The binder covers one helical face of FliT, a flagellar protein from Alphaproteobacteria whose relatives act as export chaperones. The contact surface is built from two helical stretches, one near the start of the chain and one further along. It mixes many acidic side chains with a few aromatic ones and a basic one. Every statement about binding here is read from modelled complexes; nothing was measured.

Target sequence: METILHYIQELQRMADDLAGGVSDVTRYEEECESFFARLEEIVGDNFPAQASFLEARLTGARANMAYLLRQQGDMERHQSLVKRGLDGIYQSLKNPPLQVEADDGEGDYTY

The binder is a nanobody of 116 residues, numbered sequentially along the chain.

Starting nanobody: EVKLVESGGGLVQPGGSLRLSCAASGSVSIIRVMGWYRQTPGKQRDLVADIFSSGFTVYGDSVKGRFTISRDNTKNTVYLQMNSLKPEDTAVYYCYGLGKDKQKYWGQGTQVTVSS

In silico complex, binder last:
Amino acid sequence: METILHYIQELQRMADDLAGGVSDVTRYEEECESFFARLEEIVGDNFPAQASFLEARLTGARANMAYLLRQQGDMERHQSLVKRGLDGIYQSLKNPPLQVEADDGEGDYTY
Amino acid sequence: EVKLVESGGGLVQPGGSLRLSCAASGSVSIIRVMGWYRQTPGKQRDLVADIFSSGFTVYGDSVKGRFTISRDNTKNTVYLQMNSLKPEDTAVYYCYGLGKDKQKYWGQGTQVTVSS
């Protein structure tokens, strides 16, 4: 759990950096993919019962990070959606939902 | 097409130190993340540490503050400096790598034994 939090926090830091502007987006692209790939592996290995739900939320966070990496759209909105989406993953792991409704109603995935 | 070879394991007294090495060879440019797992008999592998190409590191809770992972990019080698070793650190330590091909690569393992 604490290890997953560290990965989430680093992805959130990268979202902050990207929203604030960076000179080397290509390096951030490589790092973001590496962190998402590793986080997906750890989550899948350690929380298989929630894998479908967590994969869906990770996909949403990836999509919003992709807008930041392309420097497209409302950067502050995409930044917020990445950070809240990742926070939602961490909270779901701390307090596993019996059903999926607890997180689906927030609207954080809409953009 | 990636090979990982560990070294540096052995017997050490409690409070002692060891440094493990993991040399990567083959298609090393595809490796996104390297790190260490450890396993005691009858238990699942525990994440010890990750290191990313950027130099970012993550540690398992039981080793935080005592172990340091580092990388020498010129040698394609990752190190695990293990300090203040305790008997519960006794395990087989496996180097691993996560590649861009989505494959996980494992070393053969090196035994670390902390005992008087």
């Amino acid at each position: 759990m604490e290890t997953i939090l560290h990965y989430i926090q680093e992805l959130q830091r990268m979202a902050d950096d990207l929203a604030g502007g960076v000179s080397d987006v290509t390096r951030y692209e490589e790092e973001c993919e590496s962190f998402f790939a590793r986080l997906e592996e750890i989550v899948g290995d350690n929380f298989p019962a929630q894998a479908s739900f967590l994969e869906a939320r990770l996909t949403g966070a990836r999509a919003n990070m992709a807008y930041l990496l392309r420097q497209q759209g409302d950067m502050e909105r995409h930044q917020s959606l990445v950070k809240r989406g990742l926070d939602g993953i961490y909270q779901s792991l701390k307090n596993p939902p019996l059903q999926v409704e607890a997180d689906d109603g927030e609207g954080d995935y809409t953009y | 097409e990636v090979k990982l070879v560990e070294s540096g394991g052995g017997l050490v007294q409690p409070g002692g130190s060891l440094r493990l090495s993991c040399a990567a060879s083959g298609s090393v440019s595809i490796i996104r993340v390297m790190g260490w797992y450890r396993q005691t008999p009858g238990k699942q592998r525990d994440l010890v540490a990750d290191i990313f190409s950027s130099g970012f590191t993550v540690y398992g809770d039981s080793v935080k503050g005592r172990f340091t992972i580092s990388r020498d990019n010129t040698k394609n080698t990752v190190y695990l400096q293990m300090n203040s070793l305790k008997p519960e650190d006794t395990a087989v330590y496996y180097c691993y790598g996560l590649g861009k091909d989505k494959q996980k690569y494992w070393g053969q393992g090196t035994q670390v034994t902390v005992s008087s």

In the starting model, CDR2 lies over the middle of the site. Binder F52 rests against target Y7, S34, F35 and R38, while F56 sits by target E10 and F35. Binder D50 forms a salt bridge with target R38 and a hydrogen bond with target Y7. S54 hydrogen-bonds to target E31, and V58 touches target T3 and Y7. Around this centre, binder R32 in CDR1 lies against target E33 and S34. In CDR3, Y96 and L98 contact target R38, K100 pairs with target E30, and K104 forms salt bridges with target E41 and D45. From the framework, Y37 also reaches target R38, and K64 pairs with target E2. Each step below makes one edit to the best design so far, which at first is this starting nanobody.

**Step 1: F52N**

The edit F52N put a small polar side chain in the middle of CDR2, and predicted affinity decreased sharply. The best design so far stayed as it was. F52 had been in contact with target Y7, S34, F35 and R38, but the variant's model was too uncertain to show what N52 does. A likely reason is that asparagine has no aromatic ring to cover the nonpolar parts of those neighbours.

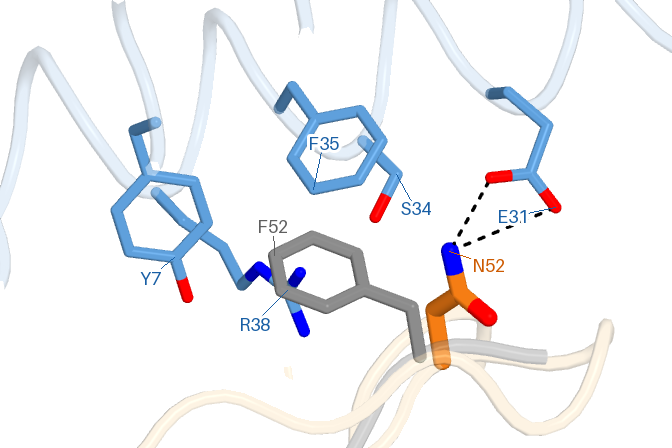
Close-up of F52N, with the old side chain in gray, the new one in orange and target residues Y7, E31, S34, F35 and R38 in blue. Throughout, dashed lines are the polar contacts of just the one model drawn; the description keeps to bonds found in a majority of the models.

**Step 2: S54E**

With S54E, a small neutral CDR2 residue became a larger, negatively charged one. Predicted affinity decreased sharply, and the edit was dropped. S54 had made a hydrogen bond to target E31 and lain against it. No reliable placement emerged for E54, but a negative charge brought up to the acidic E31 would be expected to repel it.

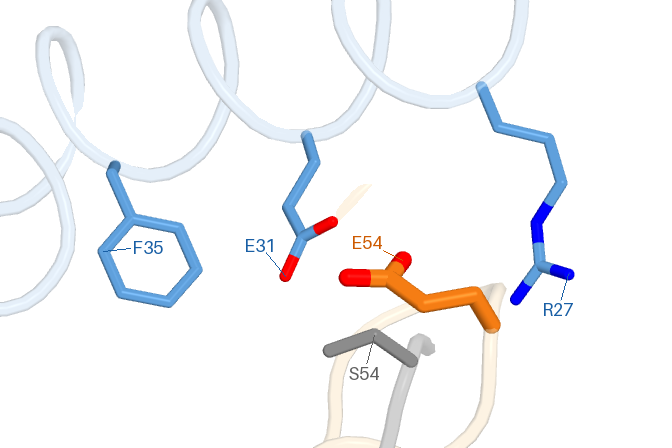
Close-up of S54E, with target residues R27, E31 and F35 drawn.

**Step 3: V33L**

V33L lengthened a nonpolar side chain in CDR1, and predicted affinity decreased plainly, so the starting nanobody remained the best design so far. V33 had only slight contact with target S34 and R38. The variant gave no dependable model of the interface, and such light contacts do not explain the loss. Leucine's extra bulk may fit poorly here, but that is only a possibility.

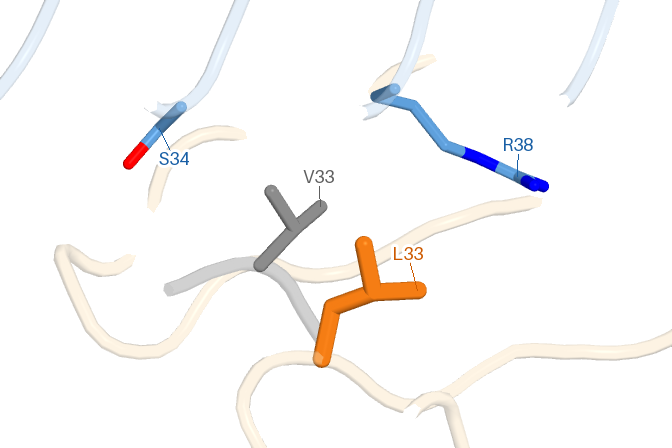
Close-up of V33L, with target residues S34 and R38 drawn.

**Step 4: D50R**

The edit D50R reversed the charge at the base of CDR2. Predicted affinity decreased sharply, and D50 was kept. That aspartate had paired with target R38 in a salt bridge and hydrogen-bonded to target Y7. The new arrangement could not be modelled with certainty, but an arginine facing target R38 would probably trade attraction for repulsion.

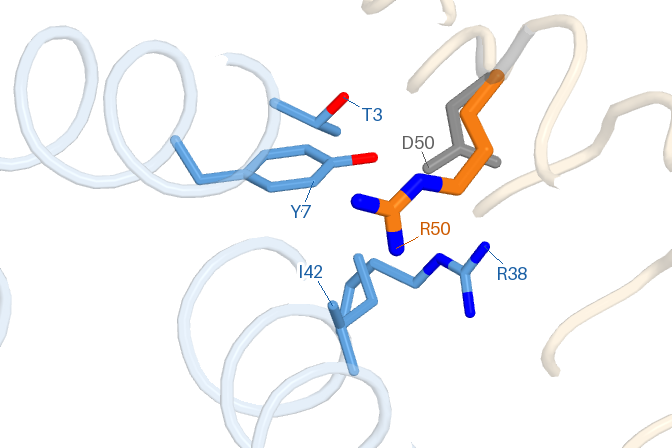
Close-up of D50R, the variant laid onto the earlier design's pose, with target residues T3, Y7, R38 and I42 drawn.

**Step 5: S53F**

S53F exchanged a small polar residue of CDR2 for a large aromatic one, and predicted affinity was essentially unchanged. The edit was not carried forward. S53 had made only marginal contact with target E31, and F53 did no more. The added ring seems to have found no new surface on the target, which fits the flat result.

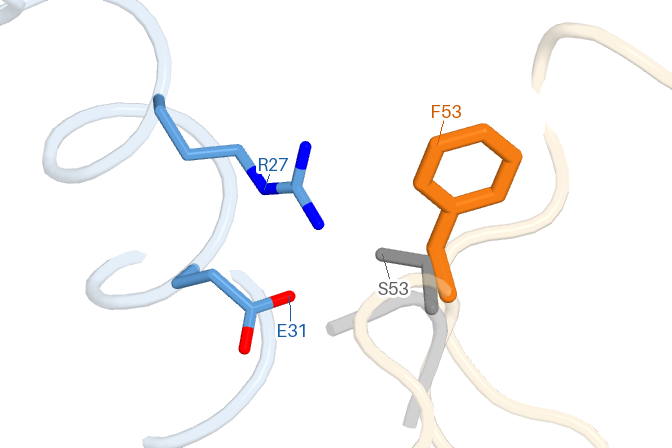
Close-up of S53F, with target residues R27 and E31 drawn.

**Step 6: Y59N**

At the end of CDR2, Y59N replaced an aromatic side chain with a smaller polar one. Predicted affinity held about level, and the best design so far did not change. Both Y59 and N59 came only lightly near target T3. With so little contact before or after, the side chain at this position probably contributes little to the interface.

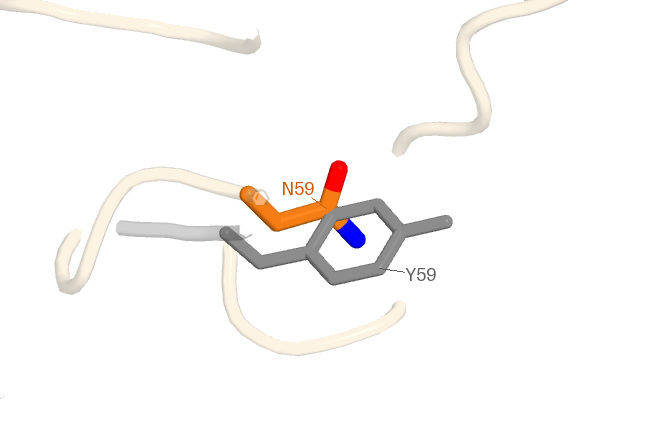
Close-up of Y59N, with no target residue close enough to be drawn.

**Step 7: F52P**

F52P returned to the central CDR2 phenylalanine and put proline there, and predicted affinity decreased sharply. F52 was retained. Its contacts with target Y7, S34, F35 and R38 had no readable replacement, because the variant's pose was uncertain. Proline is nonpolar but smaller and not aromatic, so it probably cannot cover the same surface. Its rigidity might also disturb the loop.

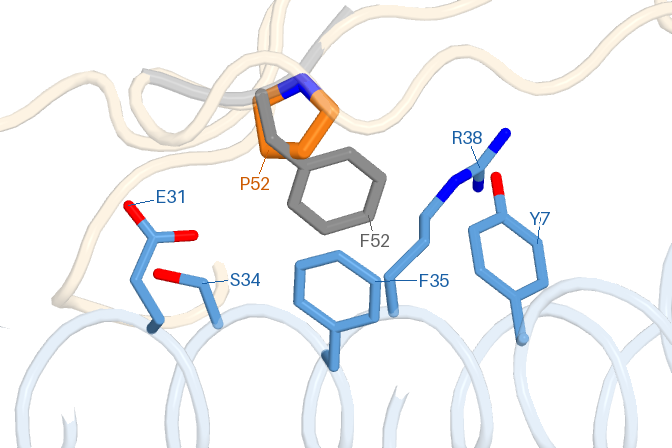
Close-up of F52P, the variant laid onto the earlier design's pose, with target residues Y7, E31, S34, F35 and R38 drawn.

**Step 8: F52Y**

F52Y kept the aromatic ring and added a hydroxyl group. Even so, predicted affinity decreased sharply, and the edit was set aside. The original ring had touched target Y7, S34, F35 and R38; where the tyrosine would settle could not be told from its model. The two side chains differ only by that polar group, so the site may have no good place for it.

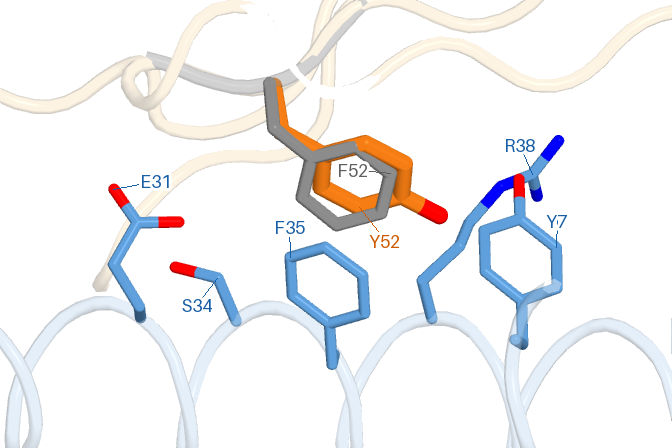
Close-up of F52Y, the variant laid onto the earlier design's pose, with target residues Y7, E31, S34, F35 and R38 drawn.

**Step 9: F52W**

The edit F52W installed a larger aromatic side chain at the same position, and again predicted affinity decreased sharply. The phenylalanine stayed. It had met target Y7, S34, F35 and R38, whereas the model did not place W52 reliably. Tryptophan is aromatic too, so its greater size is the likelier problem, as if the space were already filled by phenylalanine.

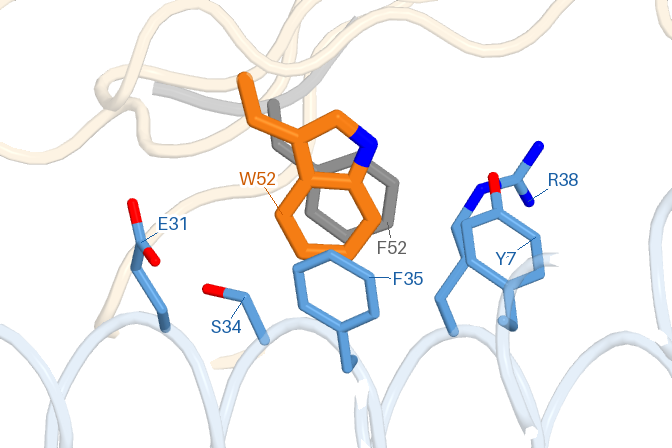
Close-up of F52W, with target residues Y7, E31, S34, F35 and R38 drawn.

**Step 10: F56G**

F56G removed the whole side chain of the second CDR2 phenylalanine. Predicted affinity decreased plainly, and the best design so far was left alone. F56 had lain against target E10 and F35. No trustworthy pose was available for the variant, but glycine has no side chain with which to replace those contacts, and it may also loosen the loop.

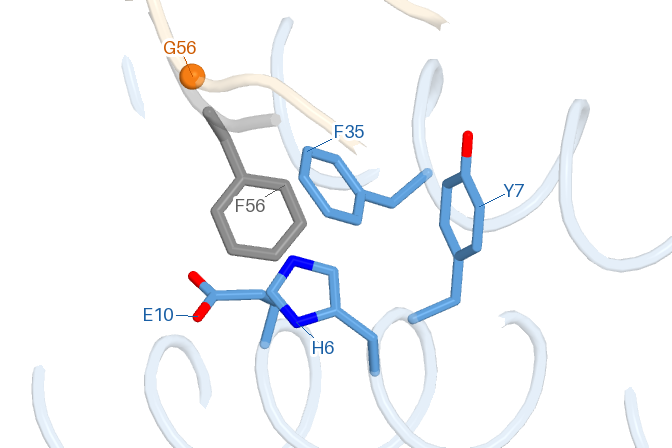
Close-up of F56G, with target residues H6, Y7, E10 and F35 drawn.

**Step 11: R32K**

In CDR1, R32K exchanged one positively charged side chain for another, and predicted affinity stayed about the same. The edit was not adopted. R32 had rested against target E33 and S34; K32 instead formed a salt bridge with target E30. Elsewhere, binder K102 came near target R62, which carries the same charge. The new attraction may have been offset by the contacts given up and this repulsion.

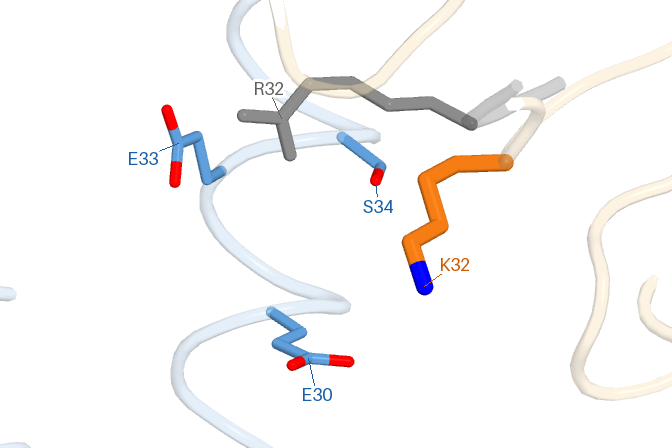
Close-up of R32K, with target residues E30, E33 and S34 drawn.

**Step 12: D50L**

D50L put a nonpolar side chain in place of the CDR2 aspartate, and predicted affinity decreased sharply, leaving the best design so far as it was. D50 had provided the salt bridge to target R38 and the hydrogen bond to target Y7. The variant's contacts could not be read, but leucine is similar in size to aspartate and can make neither interaction, which probably accounts for much of the drop.

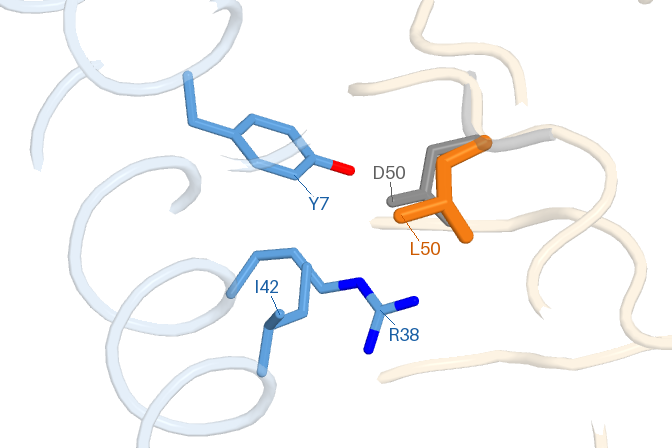
Close-up of D50L, the variant laid onto the earlier design's pose, with target residues Y7, R38 and I42 drawn.

**Step 13: S54D**

S54D introduced a negative charge again, this time on a shorter side chain than glutamate. Predicted affinity decreased plainly, though less severely than with S54E, and S54 was kept. The serine had hydrogen-bonded to target E31, while D54 had no well-defined pose. Repulsion between two acidic side chains is the simplest explanation, and it fits both edits at this position.

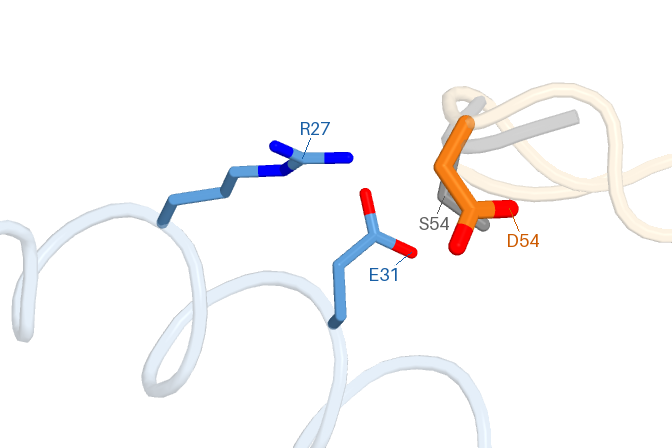
Close-up of S54D, with target residues R27 and E31 drawn.

**Step 14: S53P**

S53P placed a compact, rigid, nonpolar residue at position 53 of CDR2, and predicted affinity increased. The edit was carried forward, making this the new best design so far. S53 had made only marginal contact with target E31, whereas P53 lay against target E30 and S34. The extra contact may help, and proline's stiffness might also favor a suitable loop shape, though the contacts cannot show that.

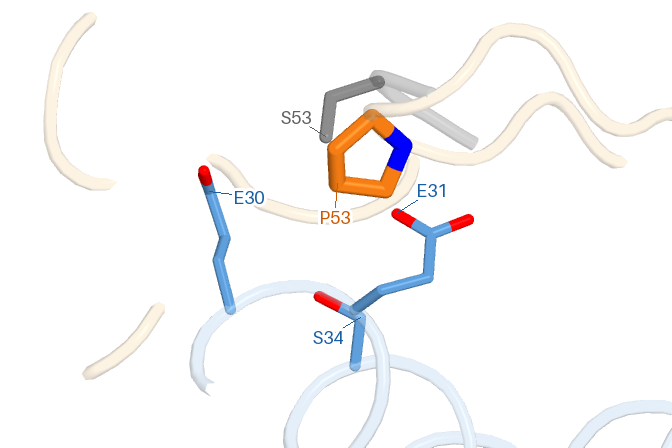
Close-up of S53P, with target residues E30, E31 and S34 drawn.

**Step 15: F56W**

On the design now carrying P53, F56W enlarged the aromatic side chain at position 56. Predicted affinity decreased plainly, and the edit was rejected. F56 had touched target E10 and F35; W56 kept only F35. Nearby, binder V58 also lost its contact with target T3. The larger ring seems to fit less well, perhaps shifting this end of CDR2 slightly.

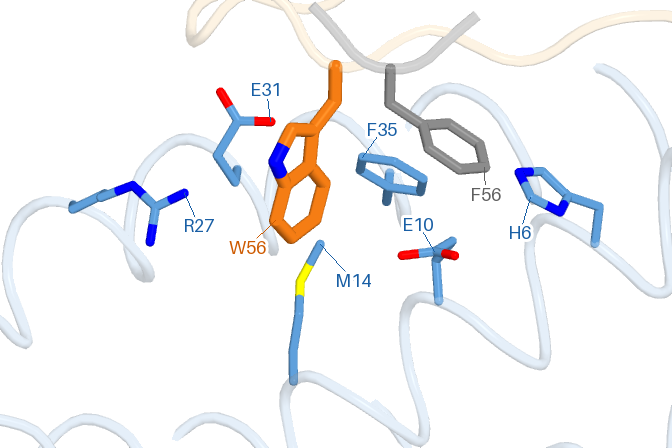
Close-up of F56W, with target residues H6, E10, M14, R27, E31 and F35 drawn.

**Step 16: F52Y**

F52Y was tried a second time, now beside P53, and predicted affinity decreased sharply once more. F52 remained in place. As before, it had contacted target Y7, S34, F35 and R38, and no clear pose could be assigned to the tyrosine. The neighbouring proline did not make the added hydroxyl tolerable, which is consistent with a site that disfavors a polar group here.

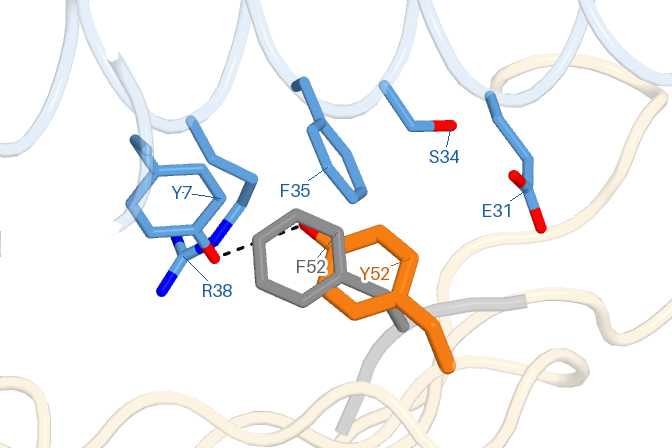
Close-up of F52Y, with target residues Y7, E31, S34, F35 and R38 drawn.

**Step 17: K104H**

In CDR3, K104H replaced a long, positively charged side chain with a shorter aromatic one. Predicted affinity increased, and the edit joined S53P in the best design so far. K104 had formed salt bridges with target E41 and D45; H104 hydrogen-bonded to E41 and stayed against it. Binder R32 moved from target E33 and S34 to a salt bridge with E30, the backbone of Y59 gained a hydrogen bond to target T3, and P53 lost its contact with E30. The gain may come from this wider rearrangement as much as from the histidine itself.

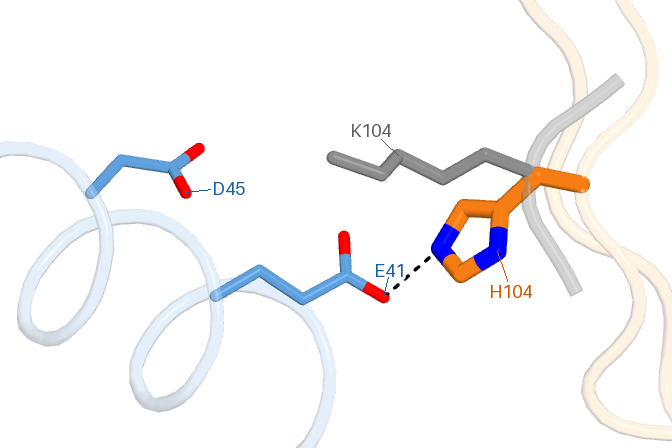
Close-up of K104H, with target residues E41 and D45 drawn.

**Step 18: V58A**

V58A trimmed a nonpolar side chain near the end of CDR2, and predicted affinity increased. It became part of the best design so far, alongside P53 and H104. Both V58 and A58 touched target Y7. Around the edit, binder F56 gained contacts with target H6 and Y7, and F52 gained one with target E31. The smaller alanine may leave room for the two phenylalanines to settle more closely.

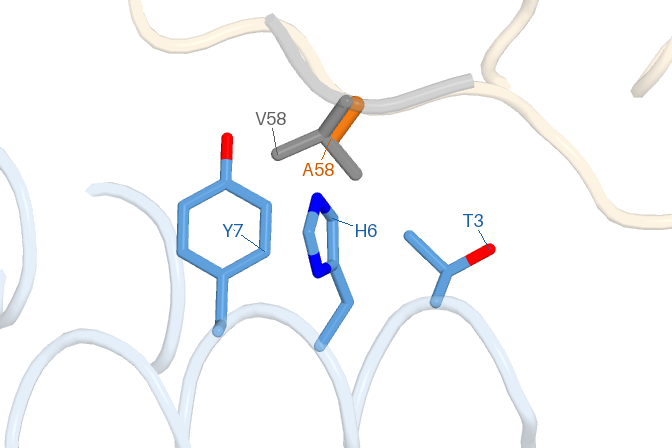
Close-up of V58A, with target residues T3, H6 and Y7 drawn.

**Step 19: D50S**

D50S replaced the CDR2 aspartate with a small, neutral, polar residue, and predicted affinity decreased sharply. The edit was not kept. D50 had still been bridging to target R38 and hydrogen-bonding to target Y7, and the model gave no firm position for S50. Serine can form hydrogen bonds but carries no charge, so losing the attraction to R38 is the likeliest cause.

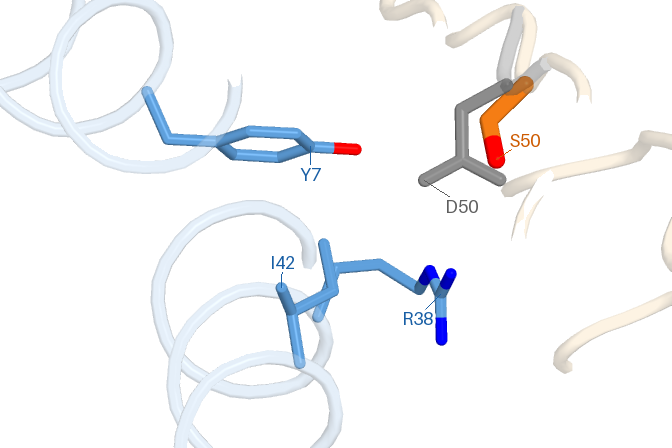
Close-up of D50S, the variant laid onto the earlier design's pose, with target residues Y7, R38 and I42 drawn.

**The final design and what this target wants**

The overall best is the design from step 18, the starting nanobody with S53P, K104H and V58A. Its predicted affinity is far higher than that of the start.

Final sequence: EVKLVESGGGLVQPGGSLRLSCAASGSVSIIRVMGWYRQTPGKQRDLVADIFPSGFTAYGDSVKGRFTISRDNTKNTVYLQMNSLKPEDTAVYYCYGLGKDKQHYWGQGTQVTVSS

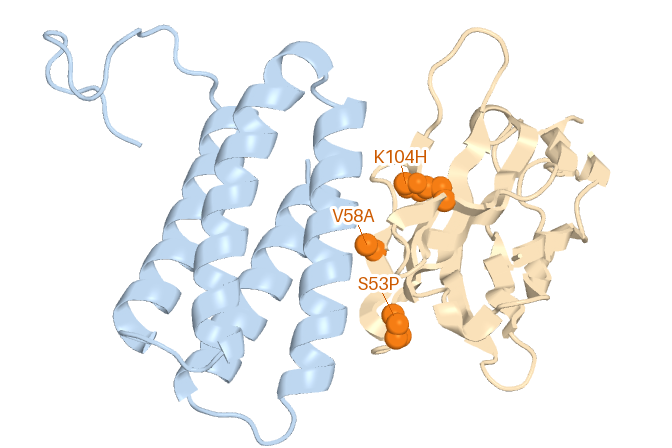
The whole final complex, with the target in pale blue, the binder in pale orange and the side chains that differ from the start as orange spheres.

For this face of FliT, the predictions favor a binder built around CDR2. Position 52 wants phenylalanine: asparagine, proline, tyrosine and tryptophan were all sharply disfavored, so neither a ring alone nor nonpolar character alone was enough. Position 56 also favors phenylalanine over glycine or tryptophan, and in the final model it reaches target H6, Y7, E10 and F35.

Position 50 needs a negative charge opposite target R38. Arginine, leucine and serine each failed to replace aspartate in the predictions. Close by, position 54 calls for the opposite care: it faces target E31, and both acidic replacements for serine lowered predicted affinity.

Smaller adjustments helped around this core. Proline was favored at position 53, where phenylalanine brought no change. Alanine was favored over valine at position 58, perhaps because it lets its neighbours fit better. At position 104, histidine was favored over lysine, though contacts elsewhere changed too, so its own share is unclear. The last two were tested only with P53 already present, and V58A only with H104 as well.

In CDR1, a positive charge at position 32 suits the acidic surface, and arginine and lysine were predicted to be about equal in the starting design. Position 33 favored valine over the longer leucine, for reasons the contacts leave open. Position 59 tolerated a change of side chain in the starting design, and its later hydrogen bond to target T3 comes from the backbone.

What to avoid, then, is acidic side chains near target E31, loss of the negative charge facing R38, and any change in size or polarity at the central phenylalanine. These are patterns in predictions, and whether any of these designs binds remains unknown.